# An antibody interface with ribosomal protein bL28

The target was large ribosomal subunit protein bL28: MSRVCDITGQGKSFGNKVSHSNRKTKRTYLVNLHNVTLLSDILNRKFKFKVSSRTLRTIDYKGGFDLYLLNTSSRKLTDKAQKIKKLVKNAVAKGVKVSL

The starting antibody Fv, numbered sequentially along each chain: VH: EVQLVESGGGLVQPGGSLRLSCAASGFIVGYHTMNWVRQAPGKGLEWVGEIRSKLKGSTTHYAESVKGRFTISRDDSKNSLYLQMNSLKTEDTAVYYCARLDDQGIRTPSGFNSRPPWGQGTTVTVSS VL: DIVMTQTPLSLSVTPGQPASISCKSSQSLLGSNGFTYLNWVLQKPGQSPQRLIYEVSNRASGVPDRFSGSGSGTDFTLKISRVEAEDVGVYYCMQSLDLLTFGQGTKLEIK

Every structure and every change in binding was a prediction, not a measurement.

## The CDR-H3 strand and its surroundings

The first trial, H:T108P in CDR-H3 (H: marks the heavy chain, L: the light, and no prefix the target), was predicted to impair binding. Threonine had rested against V36 and hydrogen-bonded to the N35 backbone, whereas the mutant could not be placed reliably. Proline lacks both a hydroxyl and a backbone NH, and probably fitted poorly beside this target strand. The starting design remained the reference, the best so far.

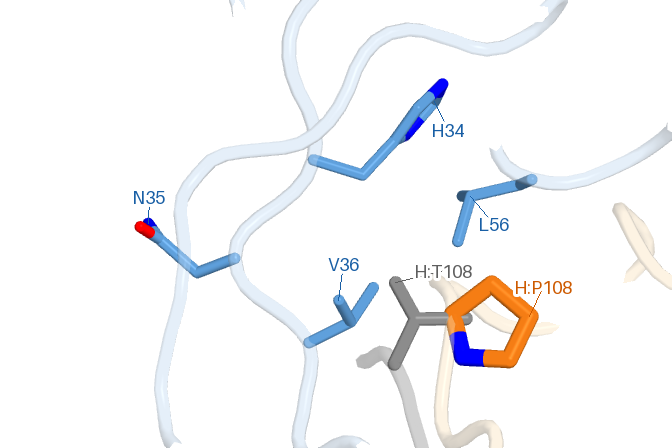
H:T108P beside target H34, N35, V36 and L56, with the old side chain gray, the new one orange and target residues blue. Each close-up shows one of several predicted models, with close polar atoms joined by dashes; the text follows the consensus of the predictions, so the two can differ.

For H:R100H, also in CDR-H3, the predicted change in binding was a decrease. Arginine had formed a salt bridge with D60 on a target helix. The shorter, mostly neutral histidine was presumably a poor substitute, although its position was uncertain.

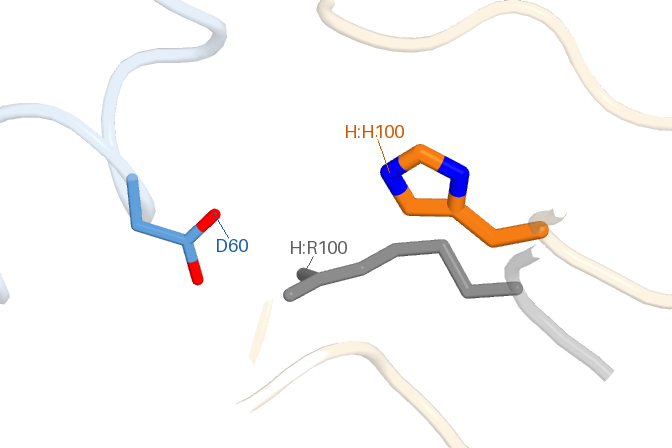
H:R100H with target D60.

With H:G26Y in CDR-H1, the computed affinity fell. Glycine had only grazed Y61, and the mutant gave no dependable structure, so the contacts left the loss unexplained.

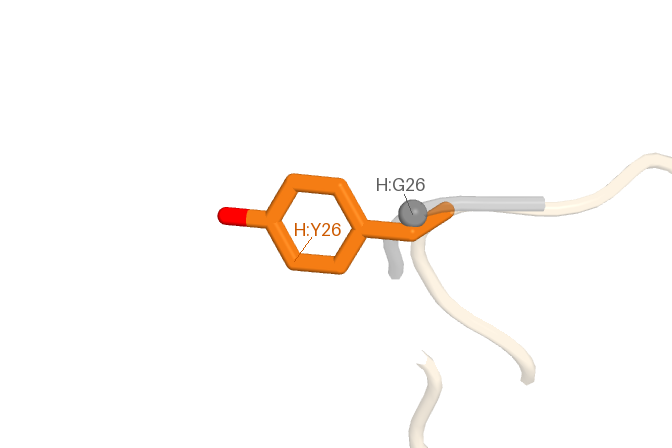
H:G26Y, with no target residue near enough to draw.

H:P109D in CDR-H3 appeared to improve modelled binding. Proline had scarcely reached N35, but aspartate lay against it and hydrogen-bonded to both its backbone and its side chain. Restoring a backbone NH plausibly extended the loop's pairing with the target strand. Elsewhere, H:L55 gained contact with I42. This design became the reference.

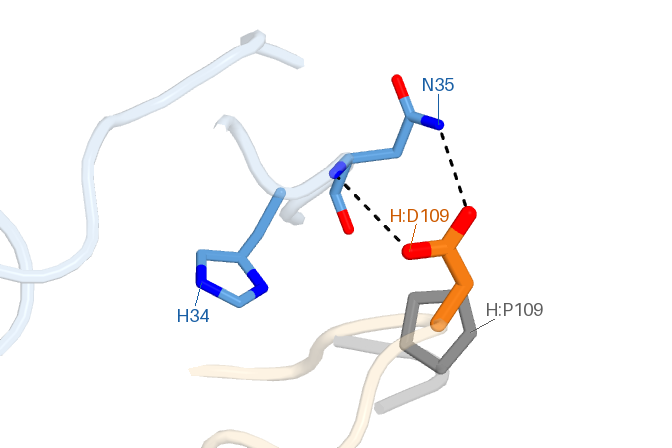
H:P109D with target H34 and N35.

## The CDR-H2 and CDR-L1 contacts

For H:L55V in CDR-H2, the predicted change in binding was negligible. The smaller valine kept L67 and V98, lost I42 and made a backbone hydrogen bond with S99. H:Y31 left L67, and H:D109 lost its bonds to the N35 backbone. Gains and losses may have balanced, and leucine stayed.

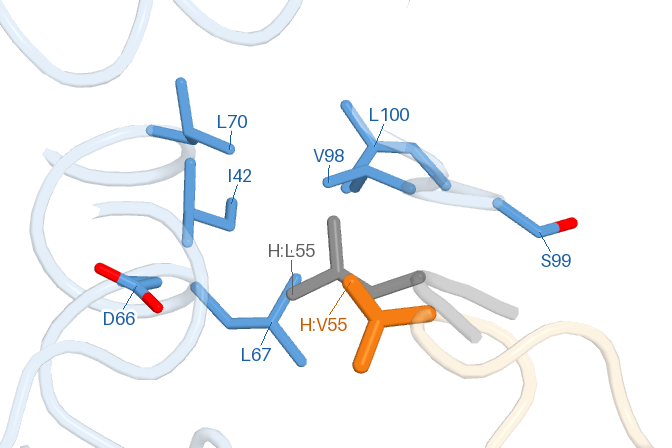
H:L55V among target I42, L67, V98 and S99.

With L:S32T in CDR-L1, the computed affinity stayed about where it was. Threonine turned a glancing contact with N44 into a hydrogen bond, and H:R107 no longer sat near the like-charged K46. Both looked favorable but brought no clear gain, so serine remained.

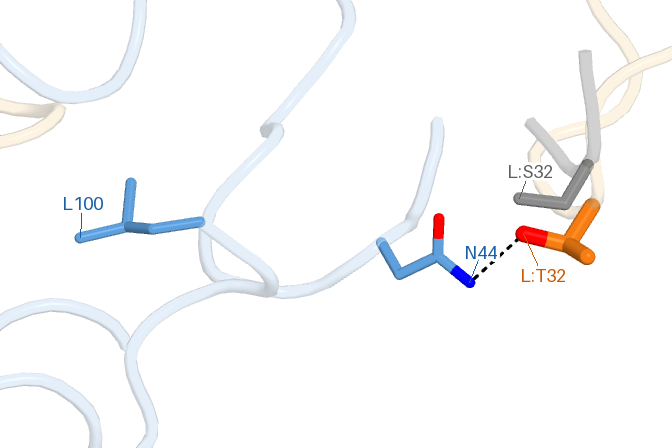
L:S32T with target N44 and L100.

L:F35Y, in the same loop, was predicted to impair binding and was dropped. Phenylalanine had lain against L39 and K46, while tyrosine kept only L39. H:Y31 also lost L67, although H:R107 again avoided K46. The added hydroxyl may have disturbed the ring's fit against the lysine.

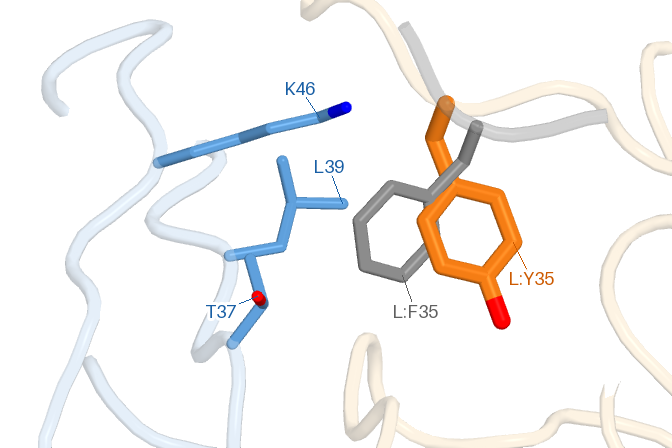
L:F35Y with target T37, L39 and K46.

## Around the helix bearing D60

For H:Q104N in CDR-H3, the predicted change in binding was an increase. Glutamine had touched D60 and G63 and bonded to the G64 backbone. Asparagine kept G63 and instead hydrogen-bonded to the backbone and side chain of D60, suggesting that the shorter amide better matched the end of the helix. The close approach of H:R107 to K46 also disappeared. The mutation joined the reference.

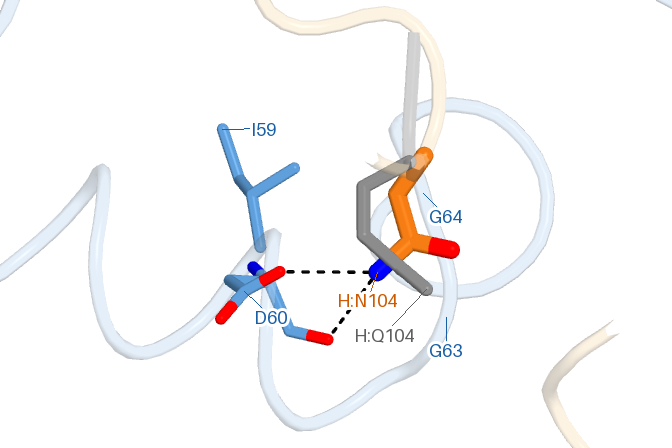
H:Q104N with target I59, D60, G63 and G64.

With H:Y31Q in CDR-H1, the expected affinity held roughly steady. Glutamine preserved tyrosine's contacts with K62 and L67 but not G63, so an aromatic ring seemed dispensable here. The reference kept tyrosine.

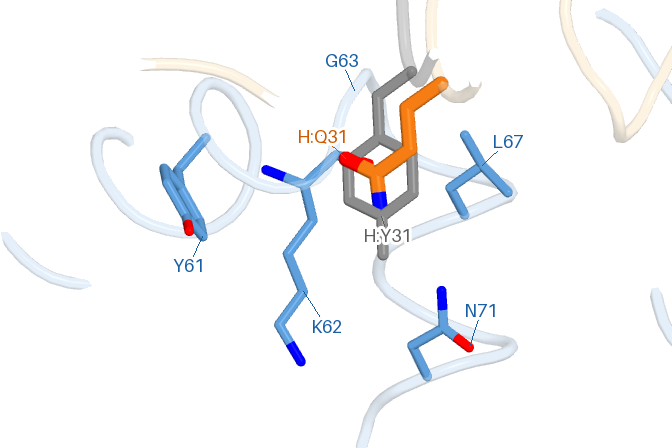
H:Y31Q near target K62, G63 and L67.

Together, H:H32R in CDR-H1, H:F112L in CDR-H3 and L:F35W in CDR-L1 appeared to improve modelled binding. Where histidine had only brushed D60, Y61 and G63, arginine formed a salt bridge with D60, while H:R100 lost its own. Leucine kept phenylalanine's contact with L56 and exchanged R57 for H34 and S53. Tryptophan still covered L39 and K46, and nearby L:S32 and L:N33 engaged N44. H:T108 lost its bond to the N35 backbone. All three mutations entered the reference, though none could be credited alone.

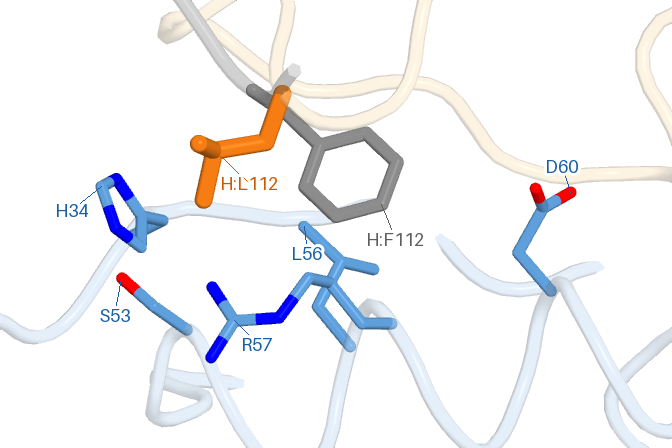
H:F112L with target H34, S53, L56 and R57.

For H:R32Y, the predicted change in binding was a decrease, and arginine stayed. Tyrosine replaced the D60 salt bridge with hydrogen bonds to the D60 and Y61 backbones and contact with G63. H:T108 and H:S114 gained hydrogen bonds, while H:I28 left Y61. A positive charge near the acidic D60 may have been worth more than these neutral contacts.

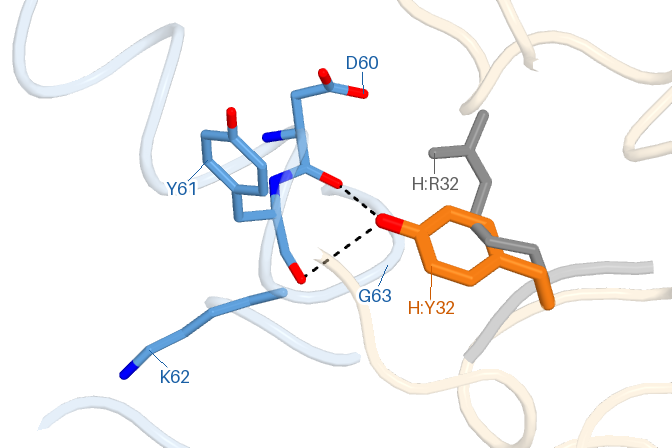
H:R32Y with target D60, Y61, K62 and G63.

With H:D102E in CDR-H3 plus L:L97R and L:L100P in CDR-L3, the computed affinity hardly moved, and none was kept. These positions lacked steady target contacts before and after, with L:R97 merely skimming target L100. H:R32 traded its salt bridge for contact with G63, H:S114 bonded to D60, and H:I28 and H:Y31 lost packing. Since the bridge vanished here without a net cost, its loss alone seemed insufficient to explain the previous trial.

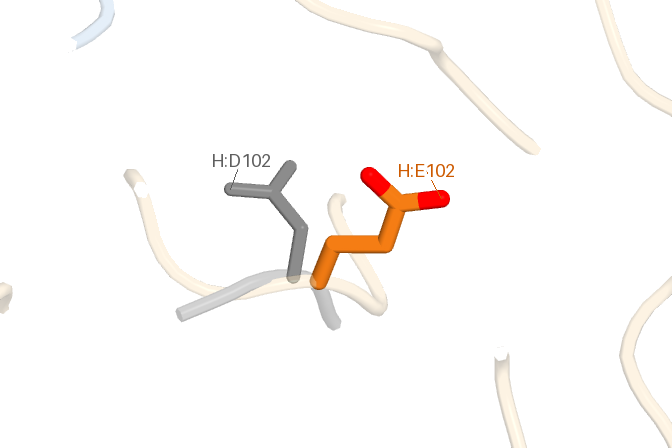
H:D102E, with no target residue close enough to show.

H:L112Y in CDR-H3 was predicted to have little effect on binding. Tyrosine gave up H34 and S53 and settled against L56 and R57, as phenylalanine had. Contact with L56, common to all three residues, may have been what mattered. Leucine was retained.

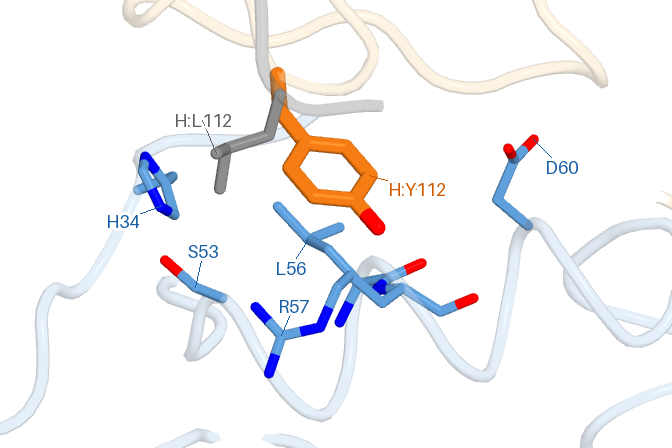
H:L112Y with target H34, S53, L56 and R57.

## Nonpolar surfaces and the backbone at L39

For H:I106Y in CDR-H3, the computed change in binding was a decrease. Isoleucine had nestled against L38, I59 and D60, between strand and helix. Tyrosine lost I59 and reached V36 and L56, while H:N104 lost its hold on D60 and G63. The larger ring probably displaced the loop, at a cost that new D60 contacts from H:R32 and H:R100 did not repay. The reference was unchanged.

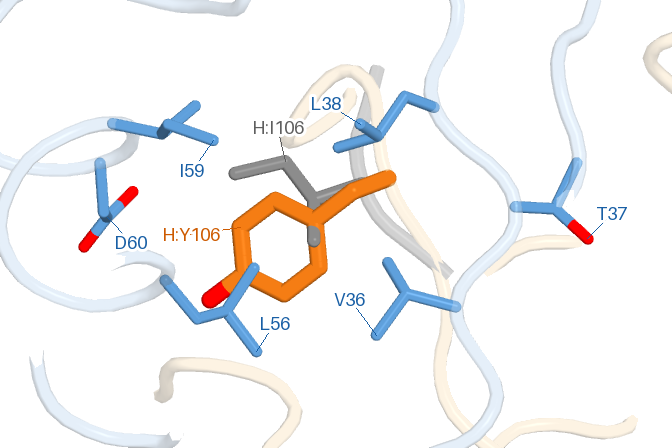
H:I106Y among target V36, L38, L56, I59 and D60.

With H:L55F in CDR-H2, the predicted affinity remained much the same, and the mutation was not kept. Phenylalanine met L67 as leucine had. H:K56 lost a salt bridge with D41 but reached target L100, and H:Y31 lost G63 and L67. Taken with the valine trial, this suggested tolerance for nonpolar side chains of different sizes.

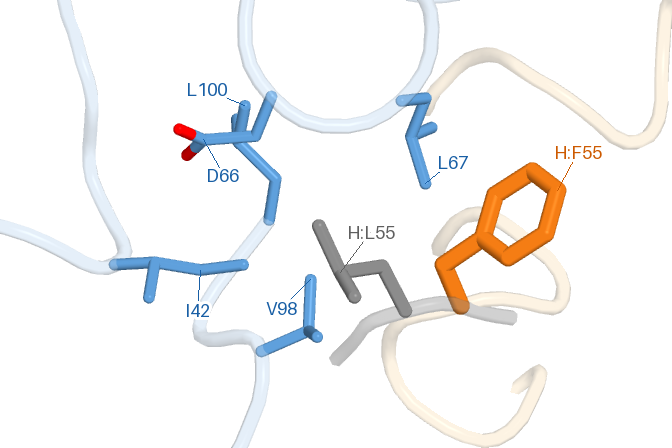
H:L55F near target I42, L67, V98 and L100.

H:I28L in CDR-H1 appeared to impair modelled binding and was set aside. Both isomers leaned on Y61, and H:T108 even regained its bond to the N35 backbone, so the contacts did not account for the decline.

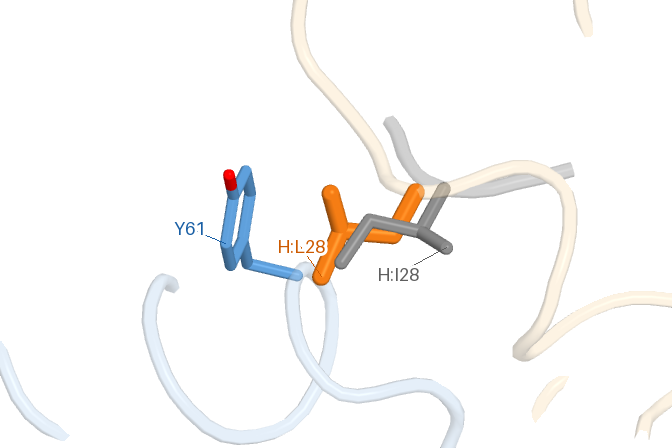
H:I28L with target Y61.

For H:G105V in CDR-H3, the predicted change in binding was a large decrease. Glycine had paired backbone to backbone with L39, which valine scarcely reached. The adjacent H:N104 lost its hydrogen bonds to D60 and H:Y31 left G63, although H:I28 and H:R32 gained contacts. A branched side chain probably could not fit where the loop ran so close to the target, and glycine stayed.

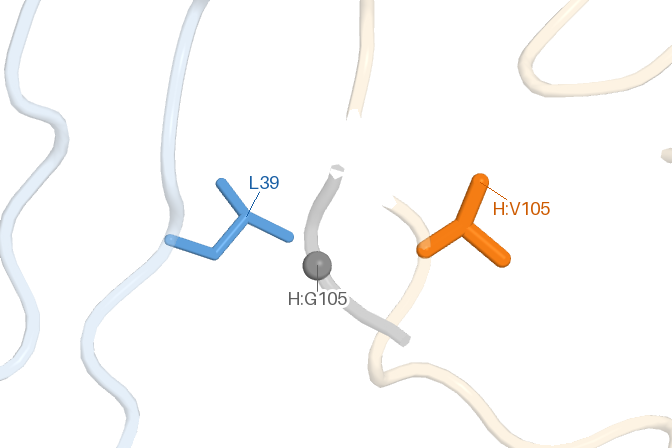
H:G105V with target L39.

## What the target favored

The best design carried H:H32R, H:Q104N, H:P109D, H:F112L and L:F35W. Its interface was modelled with confidence, and its predicted binding was far better than that of the start.

Its sequence was: VH: EVQLVESGGGLVQPGGSLRLSCAASGFIVGYRTMNWVRQAPGKGLEWVGEIRSKLKGSTTHYAESVKGRFTISRDDSKNSLYLQMNSLKTEDTAVYYCARLDDNGIRTDSGLNSRPPWGQGTTVTVSS VL: DIVMTQTPLSLSVTPGQPASISCKSSQSLLGSNGWTYLNWVLQKPGQSPQRLIYEVSNRASGVPDRFSGSGSGTDFTLKISRVEAEDVGVYYCMQSLDLLTFGQGTKLEIK

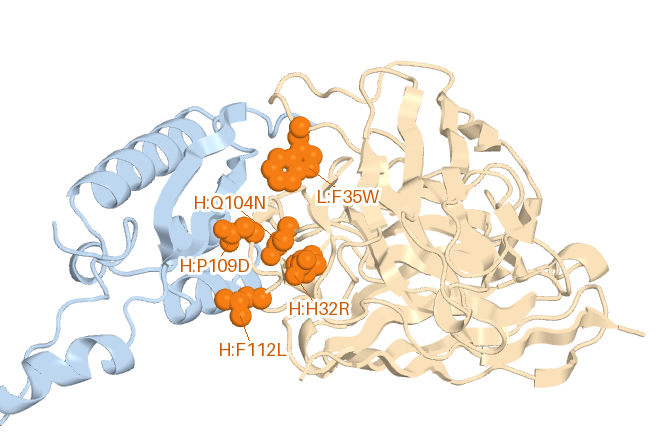
The whole final complex, with the target pale blue, the binder pale orange and side chains that differ from the start as orange spheres.

The predictions favored a CDR-H3 laid along the target strand, with H:G105, H:R107 and H:D109 pairing with the backbones of L39, T37 and N35. They preferred glycine at H:105, isoleucine between strand and helix at H:106, threonine at H:108 and aspartate at H:109. Around D60, they favored a short amide at H:104 and arginine at H:32 and H:100, although no particular salt bridge seemed indispensable.

Farther out, they favored isoleucine at H:28 and an aromatic ring at L:35 that covered both L39 and K46. H:55 accepted several nonpolar residues, H:112 leucine or tyrosine, and H:31 tyrosine or glutamine. The choices to avoid were proline at H:108 or H:109, tyrosine at H:26, H:32, H:106 or L:35, histidine at H:100, leucine at H:28 and, above all, the bulk of valine at H:105.